The target was a candidate CheY response regulator from Comamonadaceae, with the sequence: MNDAAILVVDDNPDHLELTVMALSECCDPDHIVTANDGVEALDYLFARGPHARRDPRQQPRLVLLDMKLVRLHGLDVLKAIRADERTALLPVIMHSSSTERGDIADCYTHGANSYVRKATDYDELRRKMRQLHDFWLTVNERWRNSV

The starting design was a 75-residue minibinder, with the sequence: PLNIRVGGKMNEKILRRLARPFFRLAAQEYDPEDLPEDVAFDYVMDGLGPEVADQADDVRAMVRELYAKYVAENQ

The site combined a hydrophobic patch (target Leu18, Met21 and Tyr122) with a polar, mostly acidic rim that included Asn12, Asp14, His15, Glu17, Glu25, Asp123 and Arg126. The binder's first helix lay across the patch and reached target Asn12 and Asp14. In its second helix, Gly47 formed a backbone-to-backbone hydrogen bond with target Tyr122, while its loops met target Glu25, Asp123 and Arg126. All structures and changes in binding described here were computed predictions, and none was checked by experiment.

## Candidate 1: position 21

Leucine in place of binder Pro21 ranked better than the starting design and became the baseline. Like the proline, it lay against target Asp14, Glu17 and Leu18, while the salt bridge to target Glu17 passed from binder Arg24 to Arg17. Leucine probably suited the helix better, since proline cannot donate a backbone hydrogen bond.

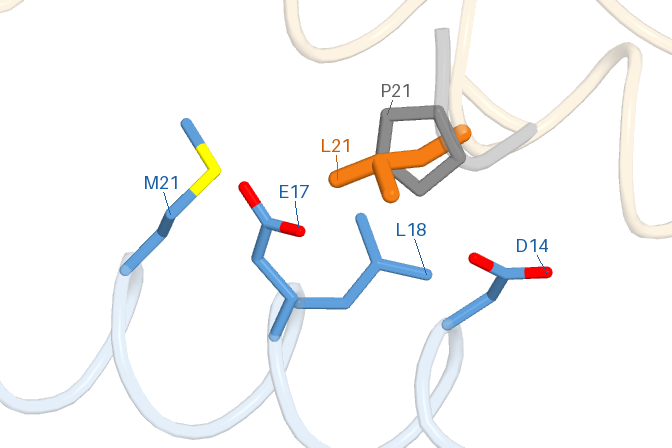
Leucine (orange) in place of binder Pro21 (gray), with target Asp14, Glu17, Leu18 and Met21 in blue. These views use one predicted model apiece and draw its polar contacts as dashes; the description keeps to bonds found in a majority of the models.

## Candidate 2: position 6

Lysine in place of binder Val6 left the ranking about the same and was not kept. Neither side chain made lasting contact with the target, so the added charge apparently found no partner from this loop.

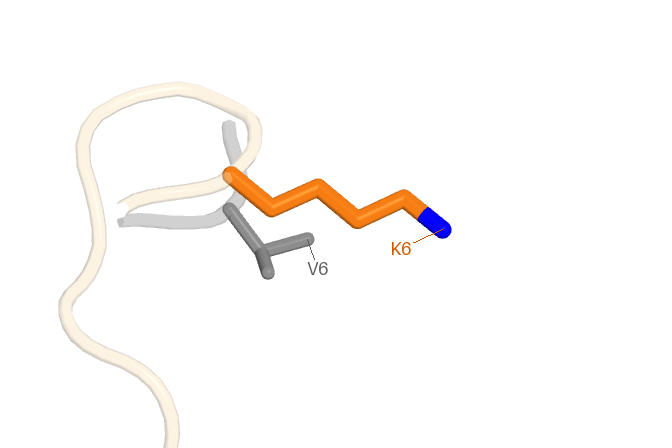
Lysine in place of binder Val6, with no target residue near enough to draw.

## Candidate 3: positions 18, 28 and 51

With glutamate in place of Leu18, aspartate in place of Gln28 and lysine in place of Glu51, the binder ranked far worse and could not be placed reliably. In the baseline, Leu18 had covered target Met21 and Tyr122, Gln28 had hydrogen-bonded to target Asn12 and Asp14, and Glu51 had paired with target Arg126. New acids facing a hydrophobic patch and an aspartate were plausible liabilities, although no mutation was isolated.

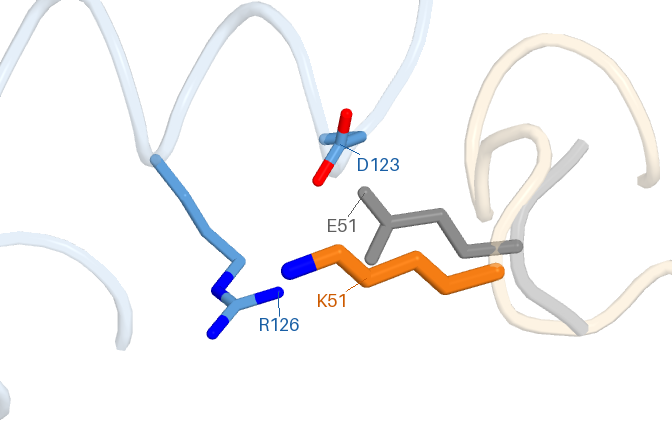
Lysine in place of binder Glu51, beside target Asp123 and Arg126.

## Candidate 4: position 48

Arginine in place of binder Leu48 ranked far worse and gave no dependable model of the complex. The leucine had only grazed target Asp121, Tyr122 and Asp123, so lost contacts did not explain the drop. A long, charged side chain may have disturbed the second helix beside the backbone bond made by binder Gly47.

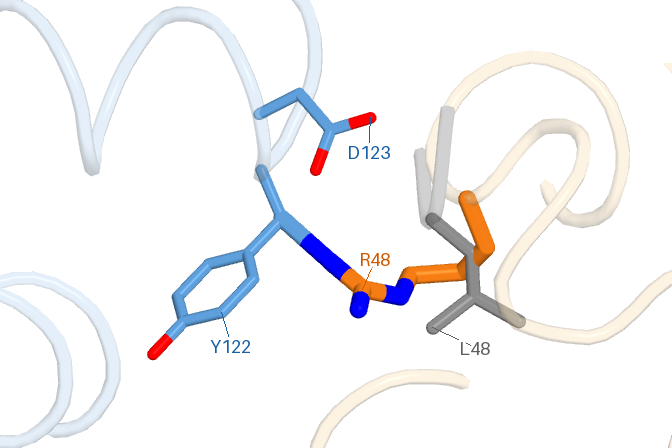
Arginine in place of binder Leu48, near target Tyr122 and Asp123.

## Candidate 5: position 46

Arginine in place of binder Asp46 ranked about level with the baseline and was set aside. Both residues merely brushed target Thr120 and Asp121, and reversing the charge created no salt bridge.

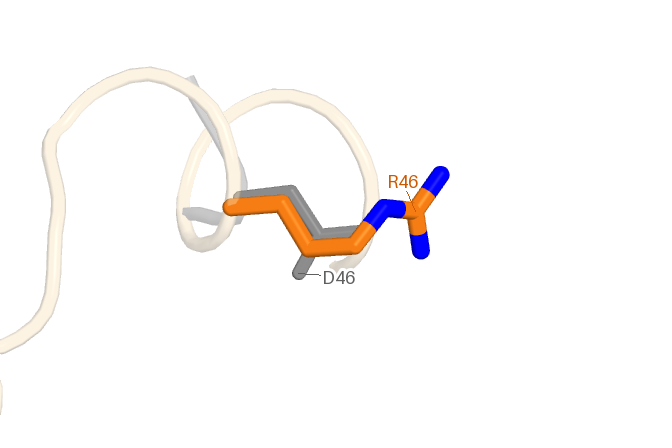
Arginine in place of binder Asp46, with no target residue within drawing range.

## Candidate 6: position 18

The ranking was far worse with tyrosine in place of binder Leu18. The leucine had nestled against target Met21 and Tyr122, whereas the mutant's position on the target was uncertain. This suggested a snug hydrophobic space, poorly suited to a larger ring with a polar tip.

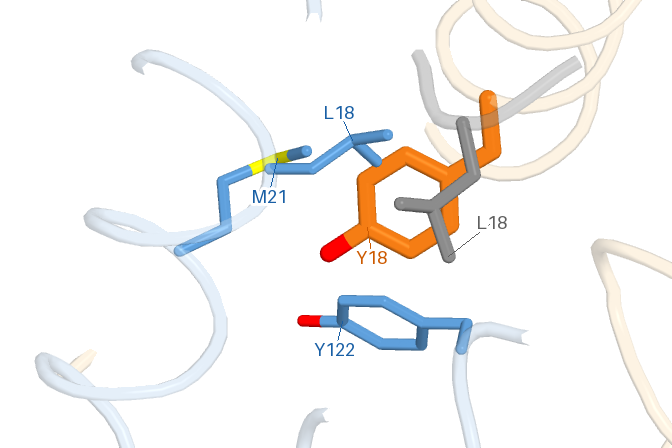
Tyrosine in place of binder Leu18, facing target Leu18, Met21 and Tyr122.

## Candidate 7: positions 2, 22 and 49

A binder carrying asparagine in place of Leu2, methionine in place of Phe22 and tyrosine in place of Gly49 ranked far worse. Leu2 had rested on target Ser24 and Glu25, and Phe22 on target Leu18 and Tyr122, while Gly49 had skimmed target Asp121 and Asp123. No trustworthy arrangement emerged for the mutant. Losing the aromatic ring over the patch may have mattered, but the other mutations could also have contributed.

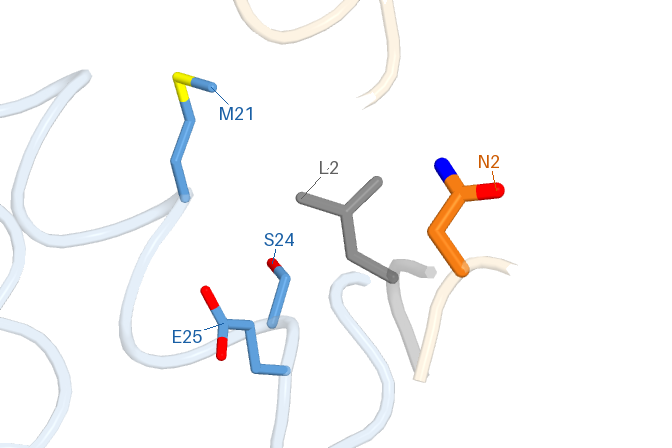
Asparagine in place of binder Leu2, overlaid on the baseline's pose near target Met21, Ser24 and Glu25.

## Candidate 8: positions 1, 21 and 48

Serine in place of Pro1, phenylalanine in place of Leu21 and methionine in place of Leu48 together made the binder rank far worse, with its placement unresolved. Pro1 had touched target Glu25, Leu21 had sat against target Asp14, Glu17 and Leu18, and Leu48 had hardly reached the target. Crowding by the phenylalanine was one possible cause, untested on its own.

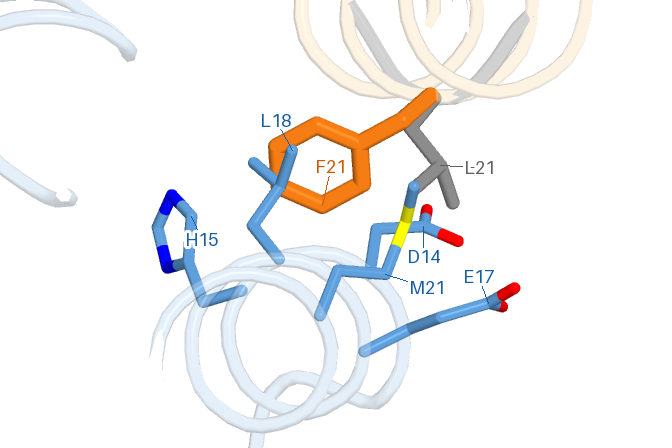
Phenylalanine in place of binder Leu21, overlaid on the baseline's pose with target Asp14, His15, Glu17, Leu18 and Met21.

## Candidate 9: positions 5, 18 and 22

The binder with lysine in place of Arg5, tyrosine in place of Leu18 and tryptophan in place of Phe22 ranked far worse and lacked a reliable orientation. Arg5 had formed a salt bridge with target Asp123, and the other residues had covered the hydrophobic patch. The tyrosine had already caused a large drop alone, so little could be concluded about the lysine or tryptophan.

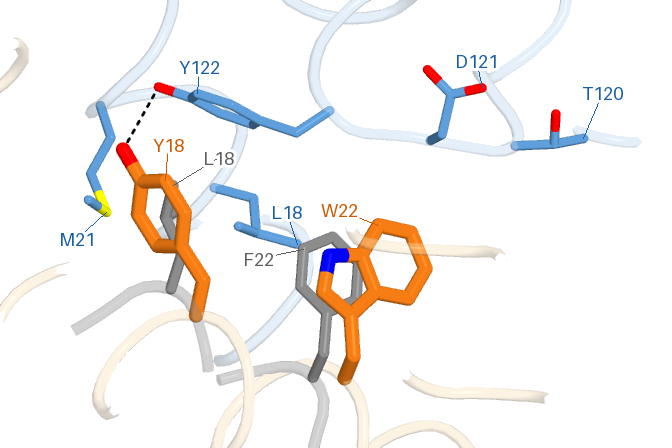
Tyrosine and tryptophan in place of binder Leu18 and Phe22, with target Leu18, Met21, Thr120, Asp121 and Tyr122.

## Candidate 10: positions 2, 24 and 51

Combining isoleucine in place of Leu2, glutamine in place of Arg24 and methionine in place of Glu51 gave a binder that ranked far worse. Ile2 kept the backbone bond to target Ser24 but lost contact with target Glu25. Gln24 offered target Asp14 a hydrogen bond instead of a salt bridge, and Met51 lay against target Asp123 and Arg126 without the glutamate's polar bonds. Weaker charge pairing at target Asp14 may have been part of the cost.

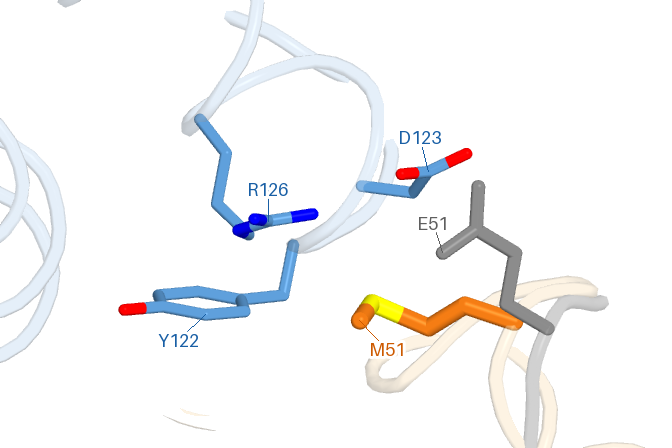
Methionine in place of binder Glu51, beside target Tyr122, Asp123 and Arg126.

## Candidate 11: positions 18, 24 and 51

With aspartate in place of Leu18, proline in place of Arg24 and aspartate in place of Glu51, the binder ranked far worse. Its new contacts could not be assigned with confidence. Likely burdens included a charge where leucine had met target Met21 and Tyr122, and a helix-breaking proline where arginine had paired with target Asp14.

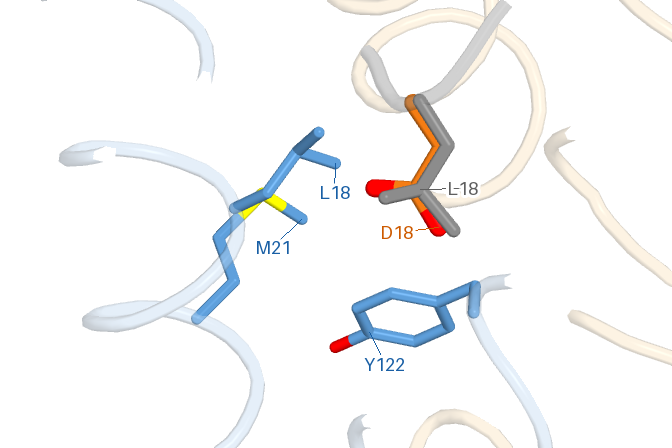
Aspartate in place of binder Leu18, overlaid on the baseline's pose against target Leu18, Met21 and Tyr122.

## Candidate 12: positions 5, 21 and 36

A binder carrying phenylalanine in place of Arg5, isoleucine in place of Leu21 and threonine in place of Pro36 ranked better, and all three mutations entered the baseline. Phe5 gave up the salt bridge to target Asp123 but rested against target Arg126, removing a close approach of positive charges. Ile21 kept the contacts with target Asp14, Glu17 and Leu18, and binder Arg24 regained its salt bridge to target Glu17. Position 36 stayed off the interface. Relief of repulsion or a better fit at position 21 could have helped, but their effects were not separated.

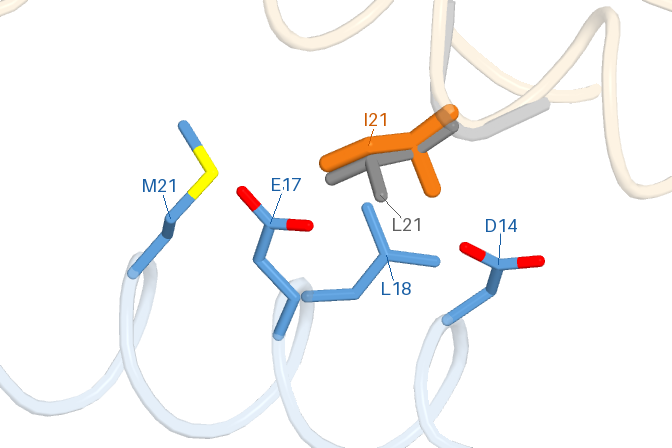
Isoleucine in place of binder Leu21, with target Asp14, Glu17, Leu18 and Met21.

## Candidate 13: position 28

Tyrosine in place of binder Gln28 ranked worse than the new baseline. The glutamine's amide had hydrogen-bonded to target Asn12 and Asp14, whereas the ring scarcely reached Asp14. Contacts gained by binder Leu2 with target Ser24 and Glu25 apparently did not compensate.

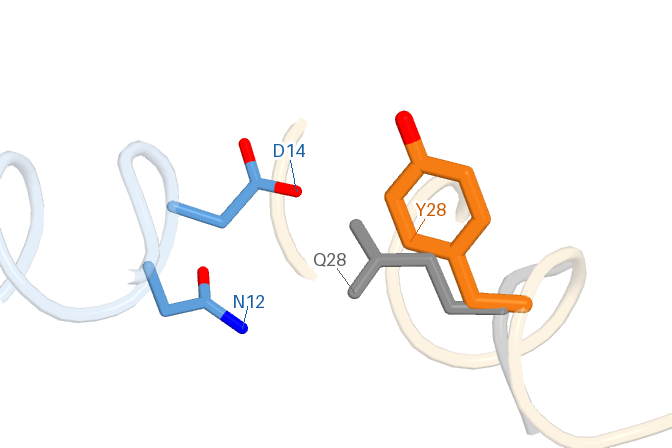
Tyrosine in place of binder Gln28, near target Asn12 and Asp14.

## Candidate 14: position 51

Arginine in place of binder Glu51 made little difference to the ranking and was not adopted. It still touched target Asp123, but lost the backbone hydrogen bond there and exchanged the salt bridge with target Arg126 for an encounter between like charges. Binder Ile4 gained contact with target Tyr122. With opposite target charges side by side, either binder charge probably met both attraction and repulsion.

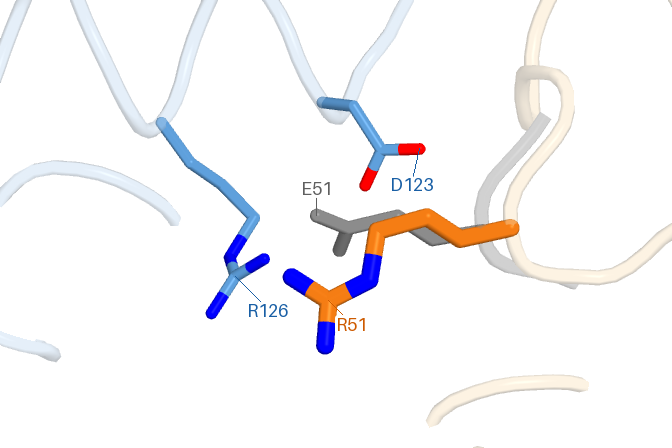
Arginine in place of binder Glu51, beside target Asp123 and Arg126.

## Candidate 15: position 48

With valine in place of Leu48, the binder ranked about the same, and leucine was retained. Light contact with target Tyr122 and Asp123 persisted, while that with Asp121 disappeared. Unlike arginine, a smaller hydrophobic side chain seemed compatible with this part of the second helix.

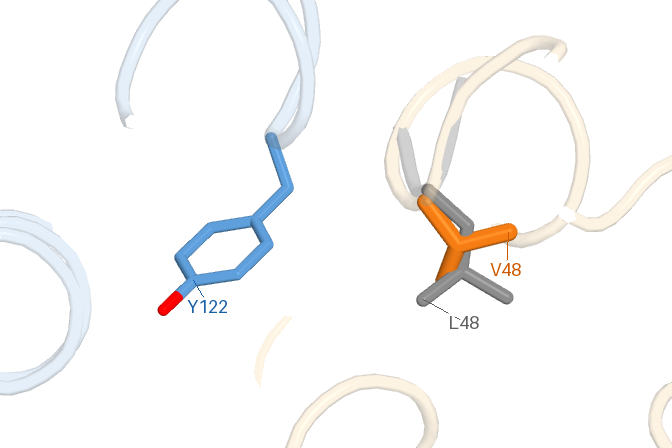
Valine in place of binder Leu48, near target Tyr122.

## Candidate 16: positions 25, 46 and 48

Valine in place of Leu25, alanine in place of Asp46 and glycine in place of Leu48 produced a binder that ranked far worse. Val25 lost the leucine's hold on target Asp14 and His15, while positions 46 and 48 remained marginal. Binder Phe22 also parted from target Tyr122, Arg24 stopped packing against target Asp14, and Gln28 lost its bond to target Asn12. Despite new contacts from binder Leu2 and Met10, the smaller side chains together appeared to loosen the interface.

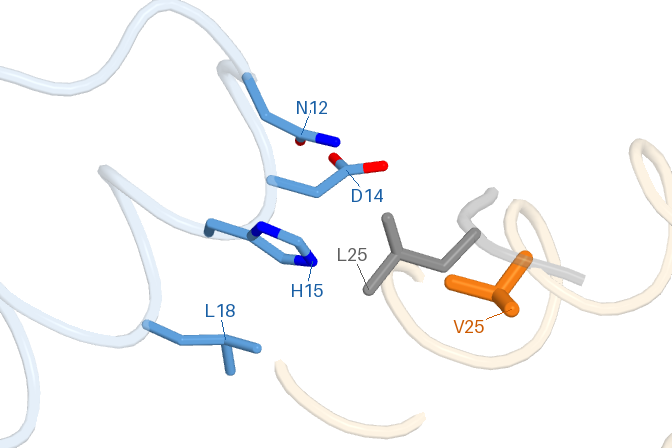
Valine in place of binder Leu25, with target Asn12, Asp14, His15 and Leu18.

## Candidate 17: position 4

Histidine in place of binder Ile4 ranked on a par with the baseline and was not carried forward. The isoleucine had lain against target Glu25 and Arg126, whereas histidine touched and hydrogen-bonded to target Glu25 and Tyr122. Binder Leu2 and Met10 gained contacts too. The new hydrogen bonds may only have replaced those otherwise made with water.

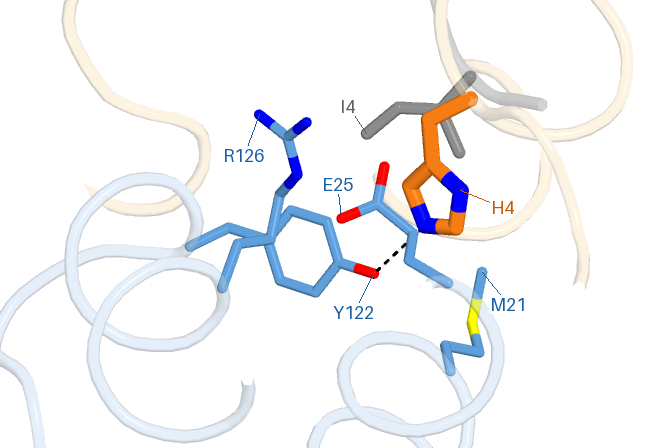
Histidine in place of binder Ile4, among target Met21, Glu25, Tyr122 and Arg126.

## Candidate 18: position 4

Tyrosine in place of binder Ile4 left the ranking essentially unchanged, so isoleucine stayed. The tyrosine kept contact with target Glu25, traded target Arg126 for Met21, and hydrogen-bonded to that methionine's backbone. Binder Leu2 gained a backbone bond to target Ser24. Position 4 seemed to accept quite different side chains without favoring any of them.

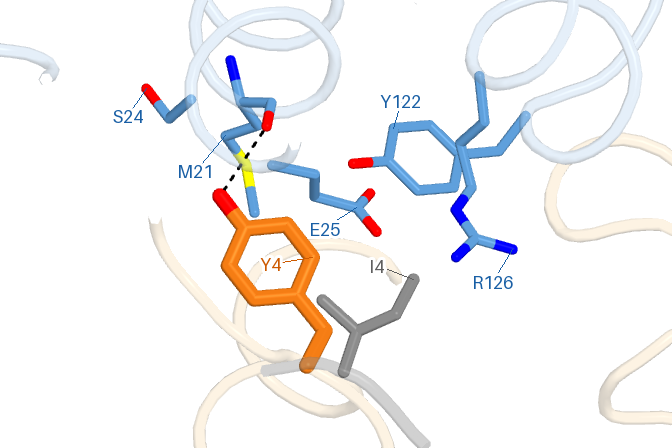
Tyrosine in place of binder Ile4, among target Met21, Ser24, Glu25, Tyr122 and Arg126.

## Candidate 19: positions 28, 49 and 51

With asparagine in place of Gln28, tyrosine in place of Gly49 and asparagine in place of Glu51, the binder ranked far worse. Asn28 lost the hydrogen bonds to target Asn12 and Asp14, and Tyr49, like the glycine, only skimmed target Asp121 and Asp123. Asn51 hydrogen-bonded to target Asp123 but had no salt bridge to Arg126, while binder Leu2 gained contacts with target Ser24 and Glu25. The shorter amide at position 28 and the loss of a flexible loop glycine were both plausible causes.

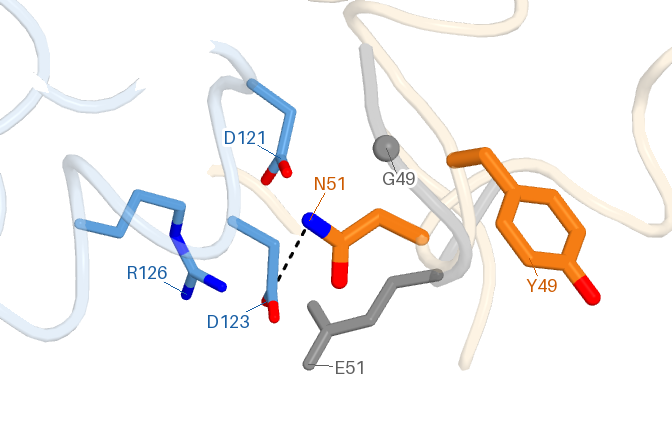
Asparagine and tyrosine in place of binder Glu51 and Gly49, near target Asp121, Asp123 and Arg126.

## The resulting design and the target's preferences

Candidate 12 was the best design overall and ranked far better than the start, with a confidently predicted interface. It carried phenylalanine in place of Arg5, isoleucine in place of Pro21 and threonine in place of Pro36.

Its sequence was: PLNIFVGGKMNEKILRRLARIFFRLAAQEYDPEDLTEDVAFDYVMDGLGPEVADQADDVRAMVRELYAKYVAENQ

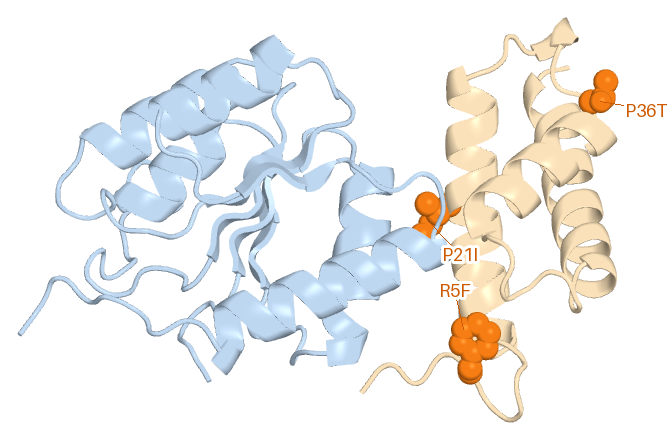
The whole final complex, with the target in pale blue, the binder in pale orange and the side chains that differ from the start as orange spheres.

The predictions favored a binder helix with a closely fitted hydrophobic face. Binder Leu18 and Phe22 covered the patch formed by target Leu18, Met21 and Tyr122, and Ile21 and Leu25 extended the packing toward target Asp14. Single mutations supported leucine over tyrosine at position 18 and an aliphatic residue over proline at position 21, while the case for Phe22 and Leu25 rested on contacts and combined mutations.

Around that face, the favored design matched target Asp14 and Glu17 with binder Arg17 and Arg24, and reached target Asn12 and Asp14 through the amide of Gln28. It also kept the backbone bond from binder Gly47 to target Tyr122, with leucine or valine acceptable at position 48. An uncharged residue at binder position 5 may have suited target Arg126, and positions 4, 6, 46 and 51 tolerated the single mutations tried without gain.

The predictions argued most directly against tyrosine at binder positions 18 and 28 and arginine at position 48. Less directly, they discouraged acids facing the hydrophobic patch or target Asp14, proline within the contacting helix, and shorter side chains at positions 25 and 28.